Interviewer: The target is a bacterial RNase H type-1 domain-containing protein.

Target sequence: MPQPSEQQVETREAVPGKLILYTDGASRGNPGEAGAGFVVSDGSGRELFAGGRYLGQCTNNMAEYQALLLGLLEVKRLQATEVAIFLDSELIVRQLQGRYRVKDEKLKPLYQQALQYLAGFSGWRVQHVPRAQNARADELSNQAIDERL

Starting binder sequence: NEELSEGAASQYEPMTEEDMFEDFLFPGKGAVERAAYAPPEERKAILEQYMQYVKIMQEQSGLPPEAAEAMRKKLKEKAEEALEKKVEELAQ

A model of the two together, with the target as the first chain:
Amino acid sequence: MPQPSEQQVETREAVPGKLILYTDGASRGNPGEAGAGFVVSDGSGRELFAGGRYLGQCTNNMAEYQALLLGLLEVKRLQATEVAIFLDSELIVRQLQGRYRVKDEKLKPLYQQALQYLAGFSGWRVQHVPRAQNARADELSNQAIDERL
Amino acid sequence: NEELSEGAASQYEPMTEEDMFEDFLFPGKGAVERAAYAPPEERKAILEQYMQYVKIMQEQSGLPPEAAEAMRKKLKEKAEEALEKKVEELAQ
């Protein structure tokens, strides 16, 4: 009788090749107690993963980058080949689009790590969304602070 | 987020070729250094992975296609030169 686990290992195609990522970084002060929130969905809008992490003390922009990095790691773990990324930080979106320089020495290592992650996808795009359209990730980032996730 | 550390749009500075070289093909020496430490047969693929990343980024930048292509050609030449130099240093 064939092993079901062997067939499950061979079926990496069960997750869609293109995923959707929403991220949010929250801080209570700038700098302040910070948290990351991220949500991964498929093309139909079905939520595949939602998570958060307490970040300790960091600035708003550092928290936003950390949330992006954690979210991208989850998308990579799910073996997506393409990702559409949405976040409520006009600065970070434009930095990733190659429109704005990254001048902040504390952000540059995070930005460079994001580049390394993005280079692993066959396709990606990043887009700004208003905070109202990022409520789920925002809830998760604040929950991460409150619960020390 | 208009209150970011770089301030309003009038204070934003556009990405330059030098920035891209330092941040993408030589991002803290990541891509070139990774290639230099990789087996020789993998080096070209590592650089091409980053060149493909630059192409996808530029498609979102609003840069005219001709300018983007010229910039990528220049970046690739600089990355190949940096890789050759790093490989030579490691061989010493």
């Amino acid at each position: 009788m064939p092993q079901p686990s062997e067939q499950q290992v061979e079926t990496r195609e069960a997750v869609p090749g293109k995923l959707i990522l929403y991220t949010d970084g929250a801080s209570r002060g700038n700098p302040g107690e910070a948290g990351a929130g991220f949500v991964v969905s498929d093309g139909s809008g079905r939520e595949l993963f939602a998570g958060g992490r307490y970040l300790g003390q960091c600035t708003n922009n550092m928290a936003e980058y950390q949330a992006l990095l954690l979210g991208l790691l989850e998308v990579k773990r799910l073996q997506a080949t393409e990702v559409a990324i949405f976040l409520d930080s006009e600065l970070i979106v434009r930095q990733l689009q190659g429109r704005y320089r990254v001048k902040d020495e504390k952000l540059k290592p995070l930005y460079q790590q994001a580049l390394q992650y993005l280079a692993g996808f066959s396709g990606w795009r990043v887009q700004h969304v208003p905070r109202a359209q990022n409520a789920r990730a925002d809830e998760l980032s604040n929950q991460a602070i409150d619960e020390r996730l | 987020n208009e209150e970011l550390s770089e301030g309003a749009a009038s204070q934003y500075e556009p990405m330059t070729e030098e920035d891209m070289f330092e941040d993408f093909l030589f991002p803290g020496k990541g891509a070139v250094e990774r290639a230099a430490y990789a087996p020789p047969e993998e080096r070209k693929a590592i650089l091409e992975q980053y060149m493909q990343y630059v192409k996808i980024m530029q498609e979102q930048s609003g840069l005219p296609p001709e300018a983007a292509e010229a910039m990528r050609k220049k970046l690739k030449e600089k990355a190949e030169e940096a890789l050759e130099k790093k490989v030579e240093e490691l061989a010493q």

Designer: Every structure and ranking here comes from computation, and none reflects a measured affinity.

Interviewer: The first step pairs Pro14Ile with Asp23Gly. The binder's Pro14, in a loop, grazes target Arg99 and Arg101, while its Asp23, in helix 1, rests against target Tyr111. What happens?

Designer: The pair ranks lower than the parent sequence. Ile14 makes the same faint contacts, but Gly23 leaves Tyr111 and only brushes target Leu115. Glycine may also loosen the helix, though either mutation could be responsible.

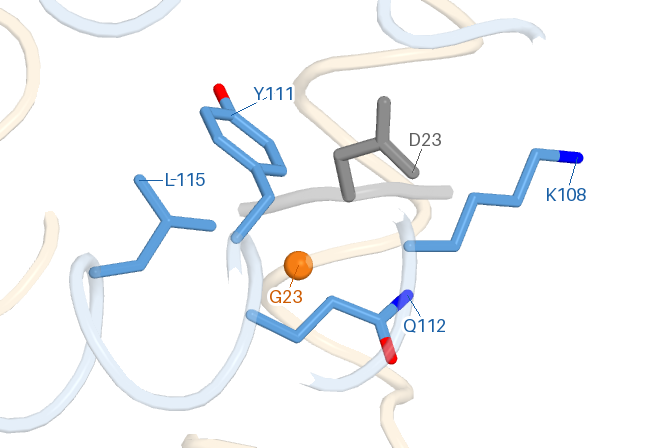
Asp23Gly near target Tyr111 and Leu115, with the old side chain gray, the new one orange and target residues blue. Dashes in these pictures mark polar contacts in a single prediction; some don't hold up in repeat predictions, and the text doesn't count them.

Interviewer: What about Phe26Pro? This helix 1 phenylalanine has no consistent contact with the target.

Designer: It ranks lower. Proline makes no lasting contact either, so the contacts offer no explanation. It lacks a backbone amide hydrogen and may disturb the helix.

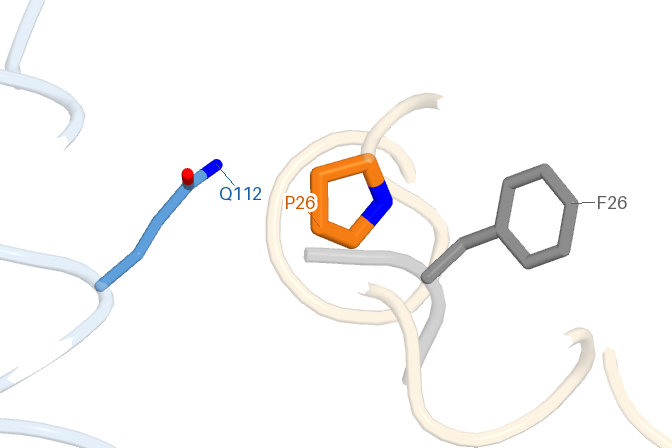
Phe26Pro beside target Gln112.

Interviewer: Ser61Ala changes a helix 2 residue that lightly touches target Gln97, Gly98 and Arg99.

Designer: That ranks far lower. Ala61 settles against Gly98 and some contacts appear elsewhere, but binder Gln49 loses target Ala119, and binder Tyr53 loses target Leu115. Serine may help seat helix 2.

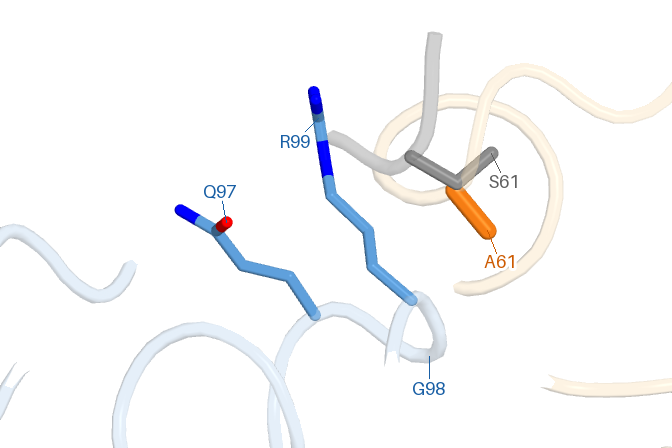
Ser61Ala with target Gln97, Gly98 and Arg99.

Interviewer: Asp19Asn comes with Tyr50Glu. Asp19, in helix 1, forms a salt bridge with target Arg101. Tyr50, in helix 2, skims target Gln116 and Ala119.

Designer: Together they rank far lower, and no reliable binding arrangement is predicted. Asparagine lacks the charge for that bridge, and losing the tyrosine ring might weaken the binder's own packing. The effects can't be separated.

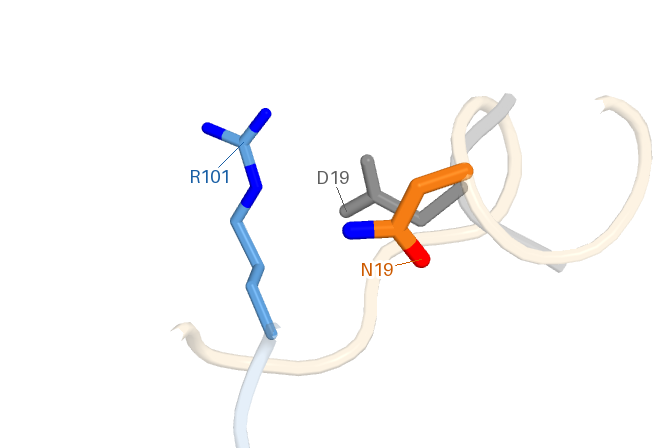
Asp19Asn near target Arg101, with the variant overlaid on the parent sequence's pose.

Interviewer: How do Phe24Pro and Gly28Leu fare? Both are in helix 1, where Phe24 lies against target Tyr111 and Leu115, and Gly28 makes no regular contact.

Designer: They rank lower. Neither new residue holds on to the target, and the binder shifts. Its Leu25 and Pro27 find contacts, but its Glu13 loses a salt bridge to target Arg101. Proline replacing a packed ring is a plausible cause, though Leu28 may contribute.

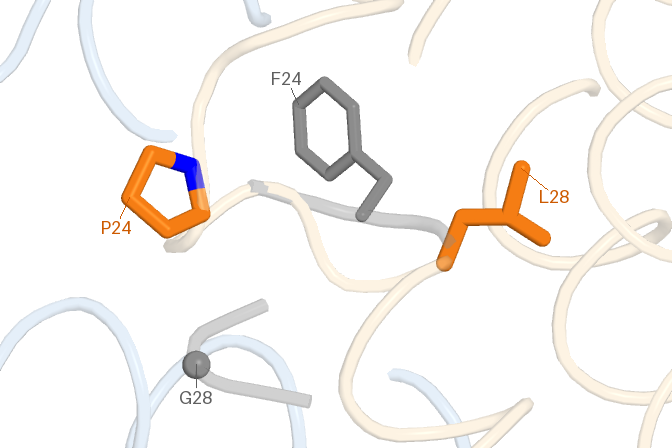
Phe24Pro and Gly28Leu, with the old binder overlaid on the new pose.

Interviewer: Tyr53Phe removes a hydroxyl from helix 2, where the ring sits against target Leu115, Leu118, Ala119 and Trp124.

Designer: This ranks higher and becomes the parent sequence. Phe53 keeps all those neighbors. The patch is nonpolar, so it probably suits a ring with no hydroxyl to bury. The binder also repositions: its Tyr12, Met15 and Met20 gain contact with target Leu91, Arg99 and Gly98, respectively, while its Gln49 leaves target Ala119.

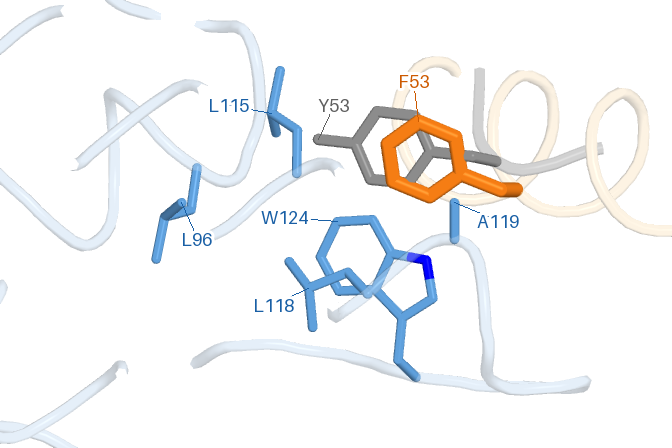
Tyr53Phe among target Leu96, Leu115, Leu118, Ala119 and Trp124.

Interviewer: With Phe53 in place, what does Pro14Tyr do? The loop proline only brushes target Arg99, Tyr100 and Arg101.

Designer: The design ranks lower, even though Tyr14 now lies against Tyr100. Proline's rigidity may shape this loop in a way that outweighs the added contact.

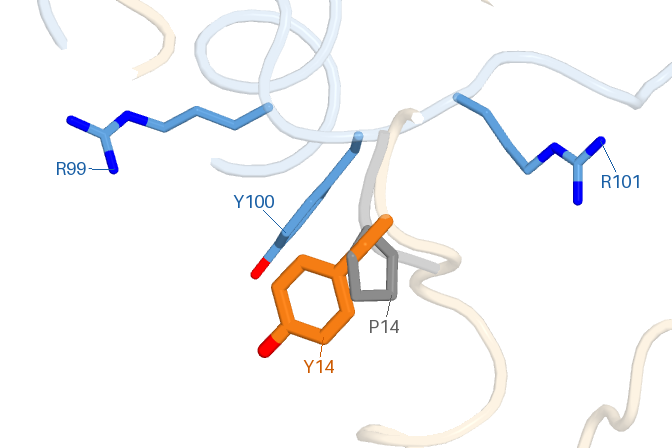
Pro14Tyr with target Arg99, Tyr100 and Arg101.

Interviewer: Take Glu13Ser with Gln49Leu. Glu13, in the loop, forms salt bridges with target Arg101 and Lys103, plus a backbone hydrogen bond with Arg101. Gln49, in helix 2, now hydrogen-bonds to the backbone of target Gly120.

Designer: These rank far lower, with no dependable placement on the target. Serine can't form salt bridges and leucine's side chain can't hydrogen-bond, so either loss could matter.

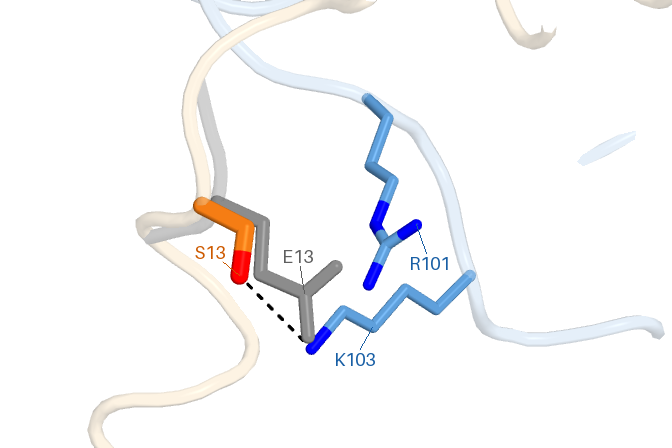
Glu13Ser near target Arg101 and Lys103.

Interviewer: And Phe26Trp? In the current parent sequence, Phe26 rests on target Gln112 and Gln116.

Designer: Tryptophan ranks lower. It keeps Gln116 but trades Gln112 for target Ala119, and binder Gln60 swaps a hydrogen bond with target Arg99 for one with Trp124. Since proline also ranks lower here, phenylalanine may have the size and shape this spot suits.

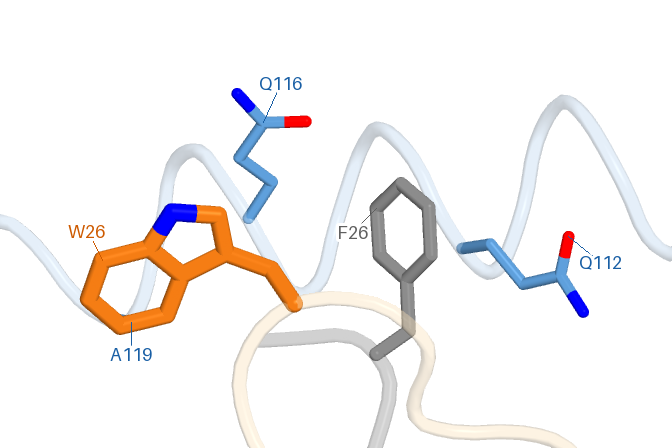
Phe26Trp with target Gln112, Gln116 and Ala119.

Interviewer: Glu6Lys and Pro14Asp both fall in the binder's opening loop. Glu6 has no persistent contact, and Pro14 just grazes target Arg99, Tyr100 and Arg101.

Designer: The combination ranks far lower and yields no convincing complex. Those sparse contacts don't explain it. Another replacement of Pro14 fits the idea that loop shape matters, but the charge reversal at position 6 could also be involved.

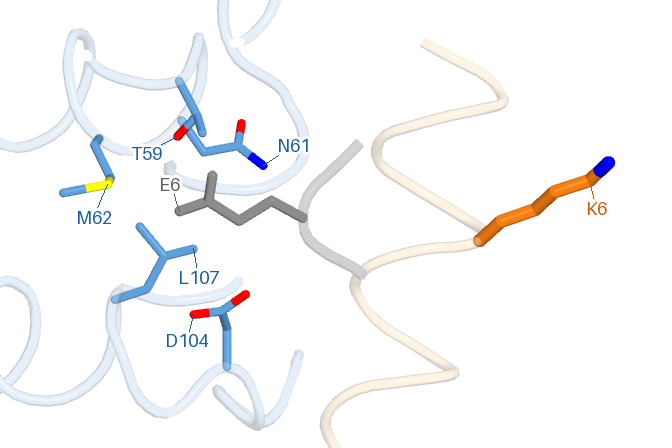
Glu6Lys near target Thr59, Asn61, Met62, Asp104 and Leu107, with the variant overlaid on the parent sequence's pose.

Interviewer: What about Met15Tyr? This loop methionine lies along target Gly98, Arg99, Tyr100 and Arg101, and its backbone hydrogen-bonds with that of Arg99.

Designer: It ranks far lower. Tyr15 gains a hydrogen bond to target Tyr111 but loses Arg99, backbone bond included. The binder moves, and its Glu13 loses the bridge to Arg101. A rigid ring probably can't follow the target's loop as flexible methionine does.

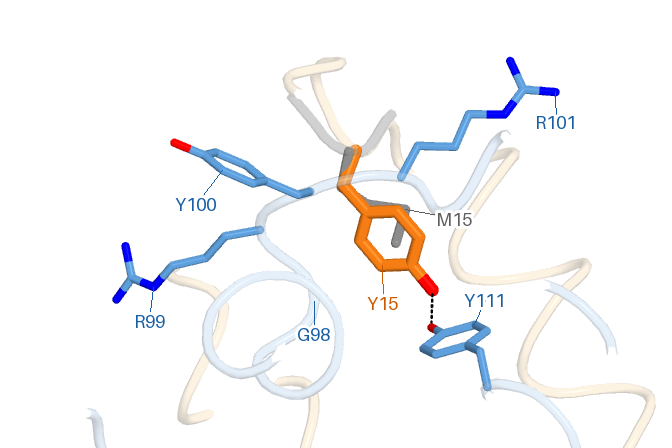
Met15Tyr with target Gly98, Arg99, Tyr100, Arg101 and Tyr111.

Interviewer: Tyr12Arg is combined with Phe53Met. The loop's Tyr12 touches target Leu91 and Tyr100, while Phe53 covers target Leu115, Leu118, Ala119 and Trp124.

Designer: That ranks lower. Arg12 keeps Tyr100 but loses Leu91, and Met53 retains the same partners. Some polar contacts form elsewhere, while binder Asp23 loses its hydrogen bond to target Tyr111. A flat ring may fit better at either position.

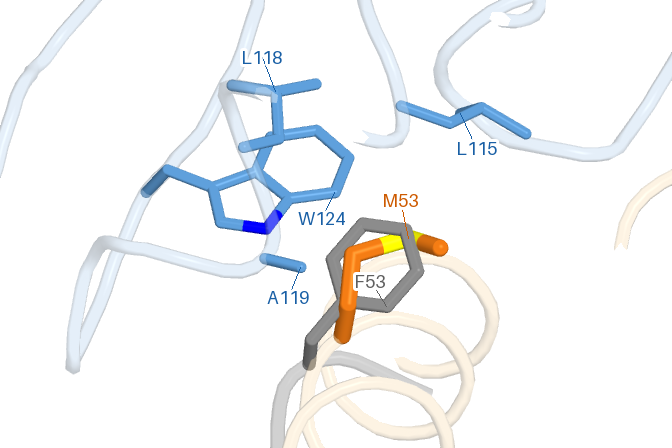
Phe53Met against target Leu115, Leu118, Ala119 and Trp124.

Interviewer: How about Phe53Ile with Ser61Thr? Phe53 sits on that same patch. Ser61 now rests on target Gly98 and shares a backbone hydrogen bond with target Gln97.

Designer: They rank far lower. Ile53 still reaches the whole patch, but Thr61 loses the hydrogen bond and keeps only glancing contact. Both new side chains branch near the backbone, which can be awkward in a helix. Alanine's result makes position 61 a suspect, without clearing Ile53.

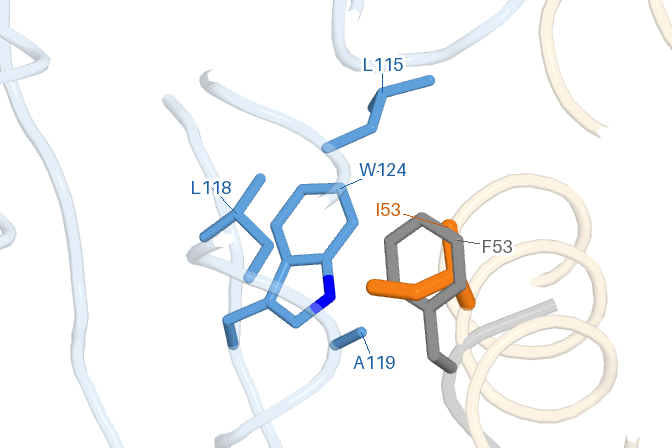
Phe53Ile against target Leu115, Leu118, Ala119 and Trp124.

Interviewer: Met15Trp comes with Gln60Asp. Met15 lines target Gly98 through Arg101. Gln60, in helix 2, contacts target Gln97, Trp124 and Arg125, and hydrogen-bonds with target Arg99 and the backbone of Val126.

Designer: The pair ranks far lower, and the binder shifts. Trp15 keeps the backbone bond to Arg99 but no longer packs against Arg99 or Tyr100. Asp60 only grazes Gln97 and Arg99. Aspartate is probably too short to reach Val126 and lacks glutamine's donor group, while tryptophan may be too bulky.

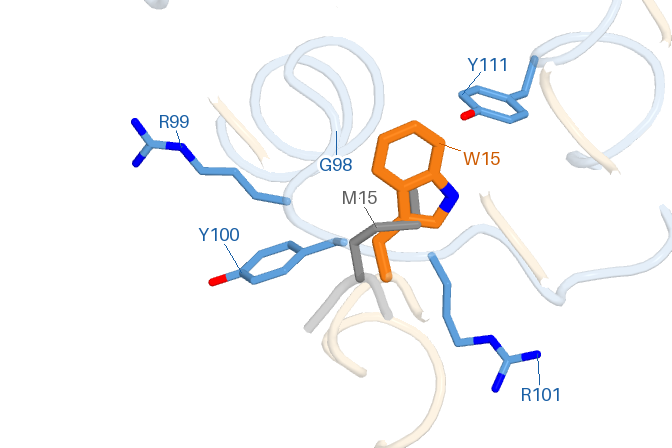
Met15Trp with target Gly98, Arg99, Tyr100, Arg101 and Tyr111.

Interviewer: Tyr12Phe takes the hydroxyl off the binder ring that touches target Leu91 and Tyr100.

Designer: The ranking is about level, so Tyr12 stays. Phe12 keeps Tyr100 and loses Leu91, suggesting that neither the hydroxyl nor the Leu91 contact contributes much.

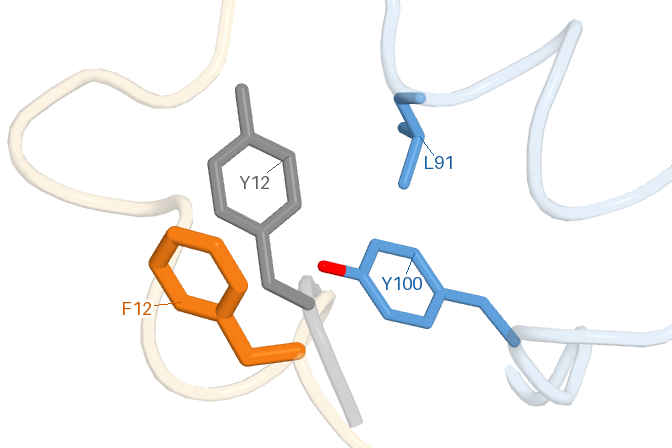
Tyr12Phe with target Leu91 and Tyr100.

Interviewer: What about Met15Ala with Gln60Lys? Met15 runs along target Gly98 through Arg101, and Gln60 reaches from target Gln97 and Arg99 to the strand holding Trp124, Arg125 and Val126.

Designer: This ranks far lower, with no trustworthy pose. Alanine removes most of the packing side chain, and lysine brings positive charge near the target's arginines. Either could hurt, and Gln60 is never changed alone in these steps.

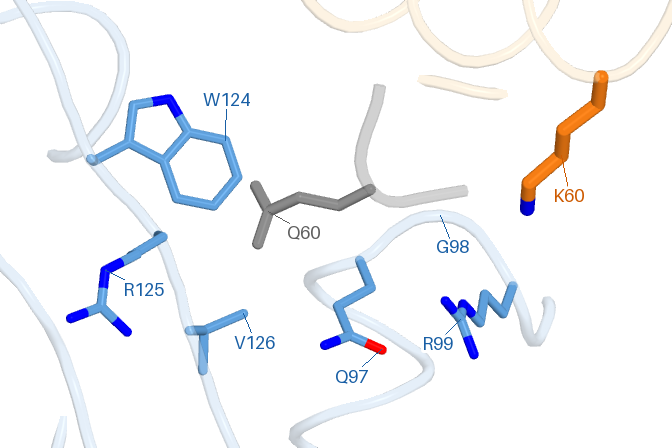
Gln60Lys near target Gln97, Gly98, Arg99, Trp124, Arg125 and Val126, with the variant overlaid on the parent sequence's pose.

Interviewer: Glu3Gln removes a charge near the binder's N-terminus, at a residue with no stable target contact.

Designer: It ranks about the same and isn't kept. Gln3 makes no lasting contact either, so this charge seems to matter little.

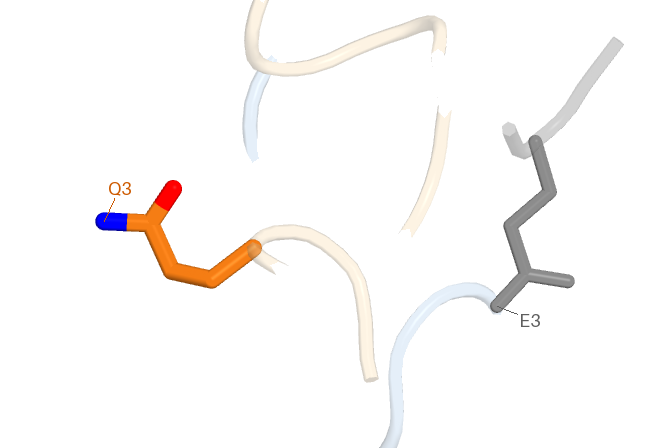
Glu3Gln, with the old binder overlaid on the new pose.

Interviewer: Pro27Val is paired with Gln52Asn. Pro27, in helix 1, sits against target Leu115. Gln52, in helix 2, has only slight contact with target Ser122.

Designer: These rank higher, and both enter the parent sequence. Val27 stays on Leu115, and Asn52 hydrogen-bonds to the backbone of Ser122, although binder Met20 loses target Gly98. Valine restores a backbone amide hydrogen while staying nonpolar, and the shorter asparagine may position its amide better. Neither can be credited alone.

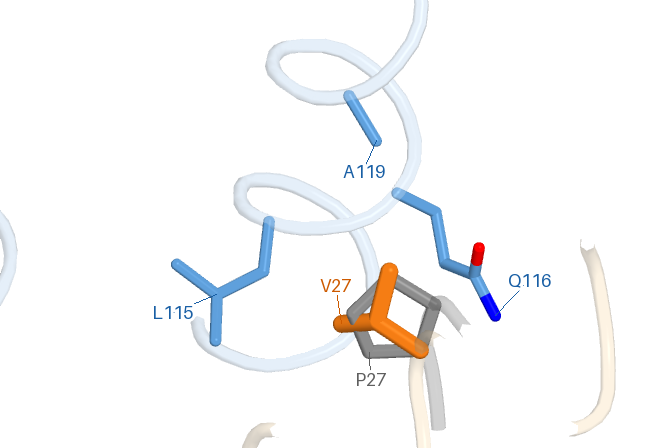
Pro27Val near target Leu115, Gln116 and Ala119.

Interviewer: Which design is best overall?

Designer: The one carrying Tyr53Phe, Pro27Val and Gln52Asn. It ranks far higher than the starting binder, and its interface is predicted with confidence.

Its sequence is: NEELSEGAASQYEPMTEEDMFEDFLFVGKGAVERAAYAPPEERKAILEQYMNFVKIMQEQSGLPPEAAEAMRKKLKEKAEEALEKKVEELAQ

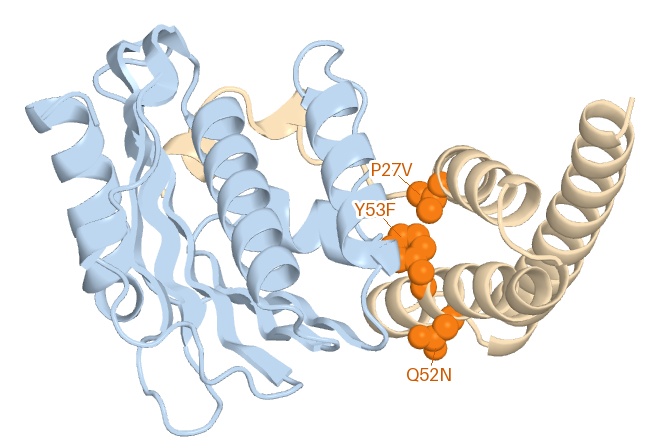
The final complex, with the target pale blue, the binder pale orange and side chains that differ from the start as orange spheres.

Interviewer: What does this target want from a binder?

Designer: The predictions favor nonpolar cover for target Leu115, Leu118, Ala119 and Trp124. Phenylalanine at binder position 53 is the best-supported choice, with Val27, Ile56 and Met57 packing on the same patch. Binder Phe26 suits the neighboring target Gln112 and Gln116.

Along target Gly98 through Arg101, they favor a flexible methionine at binder position 15, proline at 14 and an aromatic ring at 12. Serine at binder position 61 fits beside target Gln97 and Gly98.

The best design also matches the target's positive charges, with binder Glu13 and Asp19 facing Arg101, and binder Asp23 facing Lys108. The binder's Gln49, Asn52 and Gln60 hydrogen-bond to the target backbone at Gly120, Ser122 and Val126. Evidence for these polar positions is less direct, because it comes from paired mutations.

The predictions disfavor bulky rings at binder position 15, new prolines in helix 1, replacing Pro14 or Ser61, and removing the acids or amide groups that anchor the interface. An added contact doesn't ensure a higher rank, especially when existing ones are lost along the way.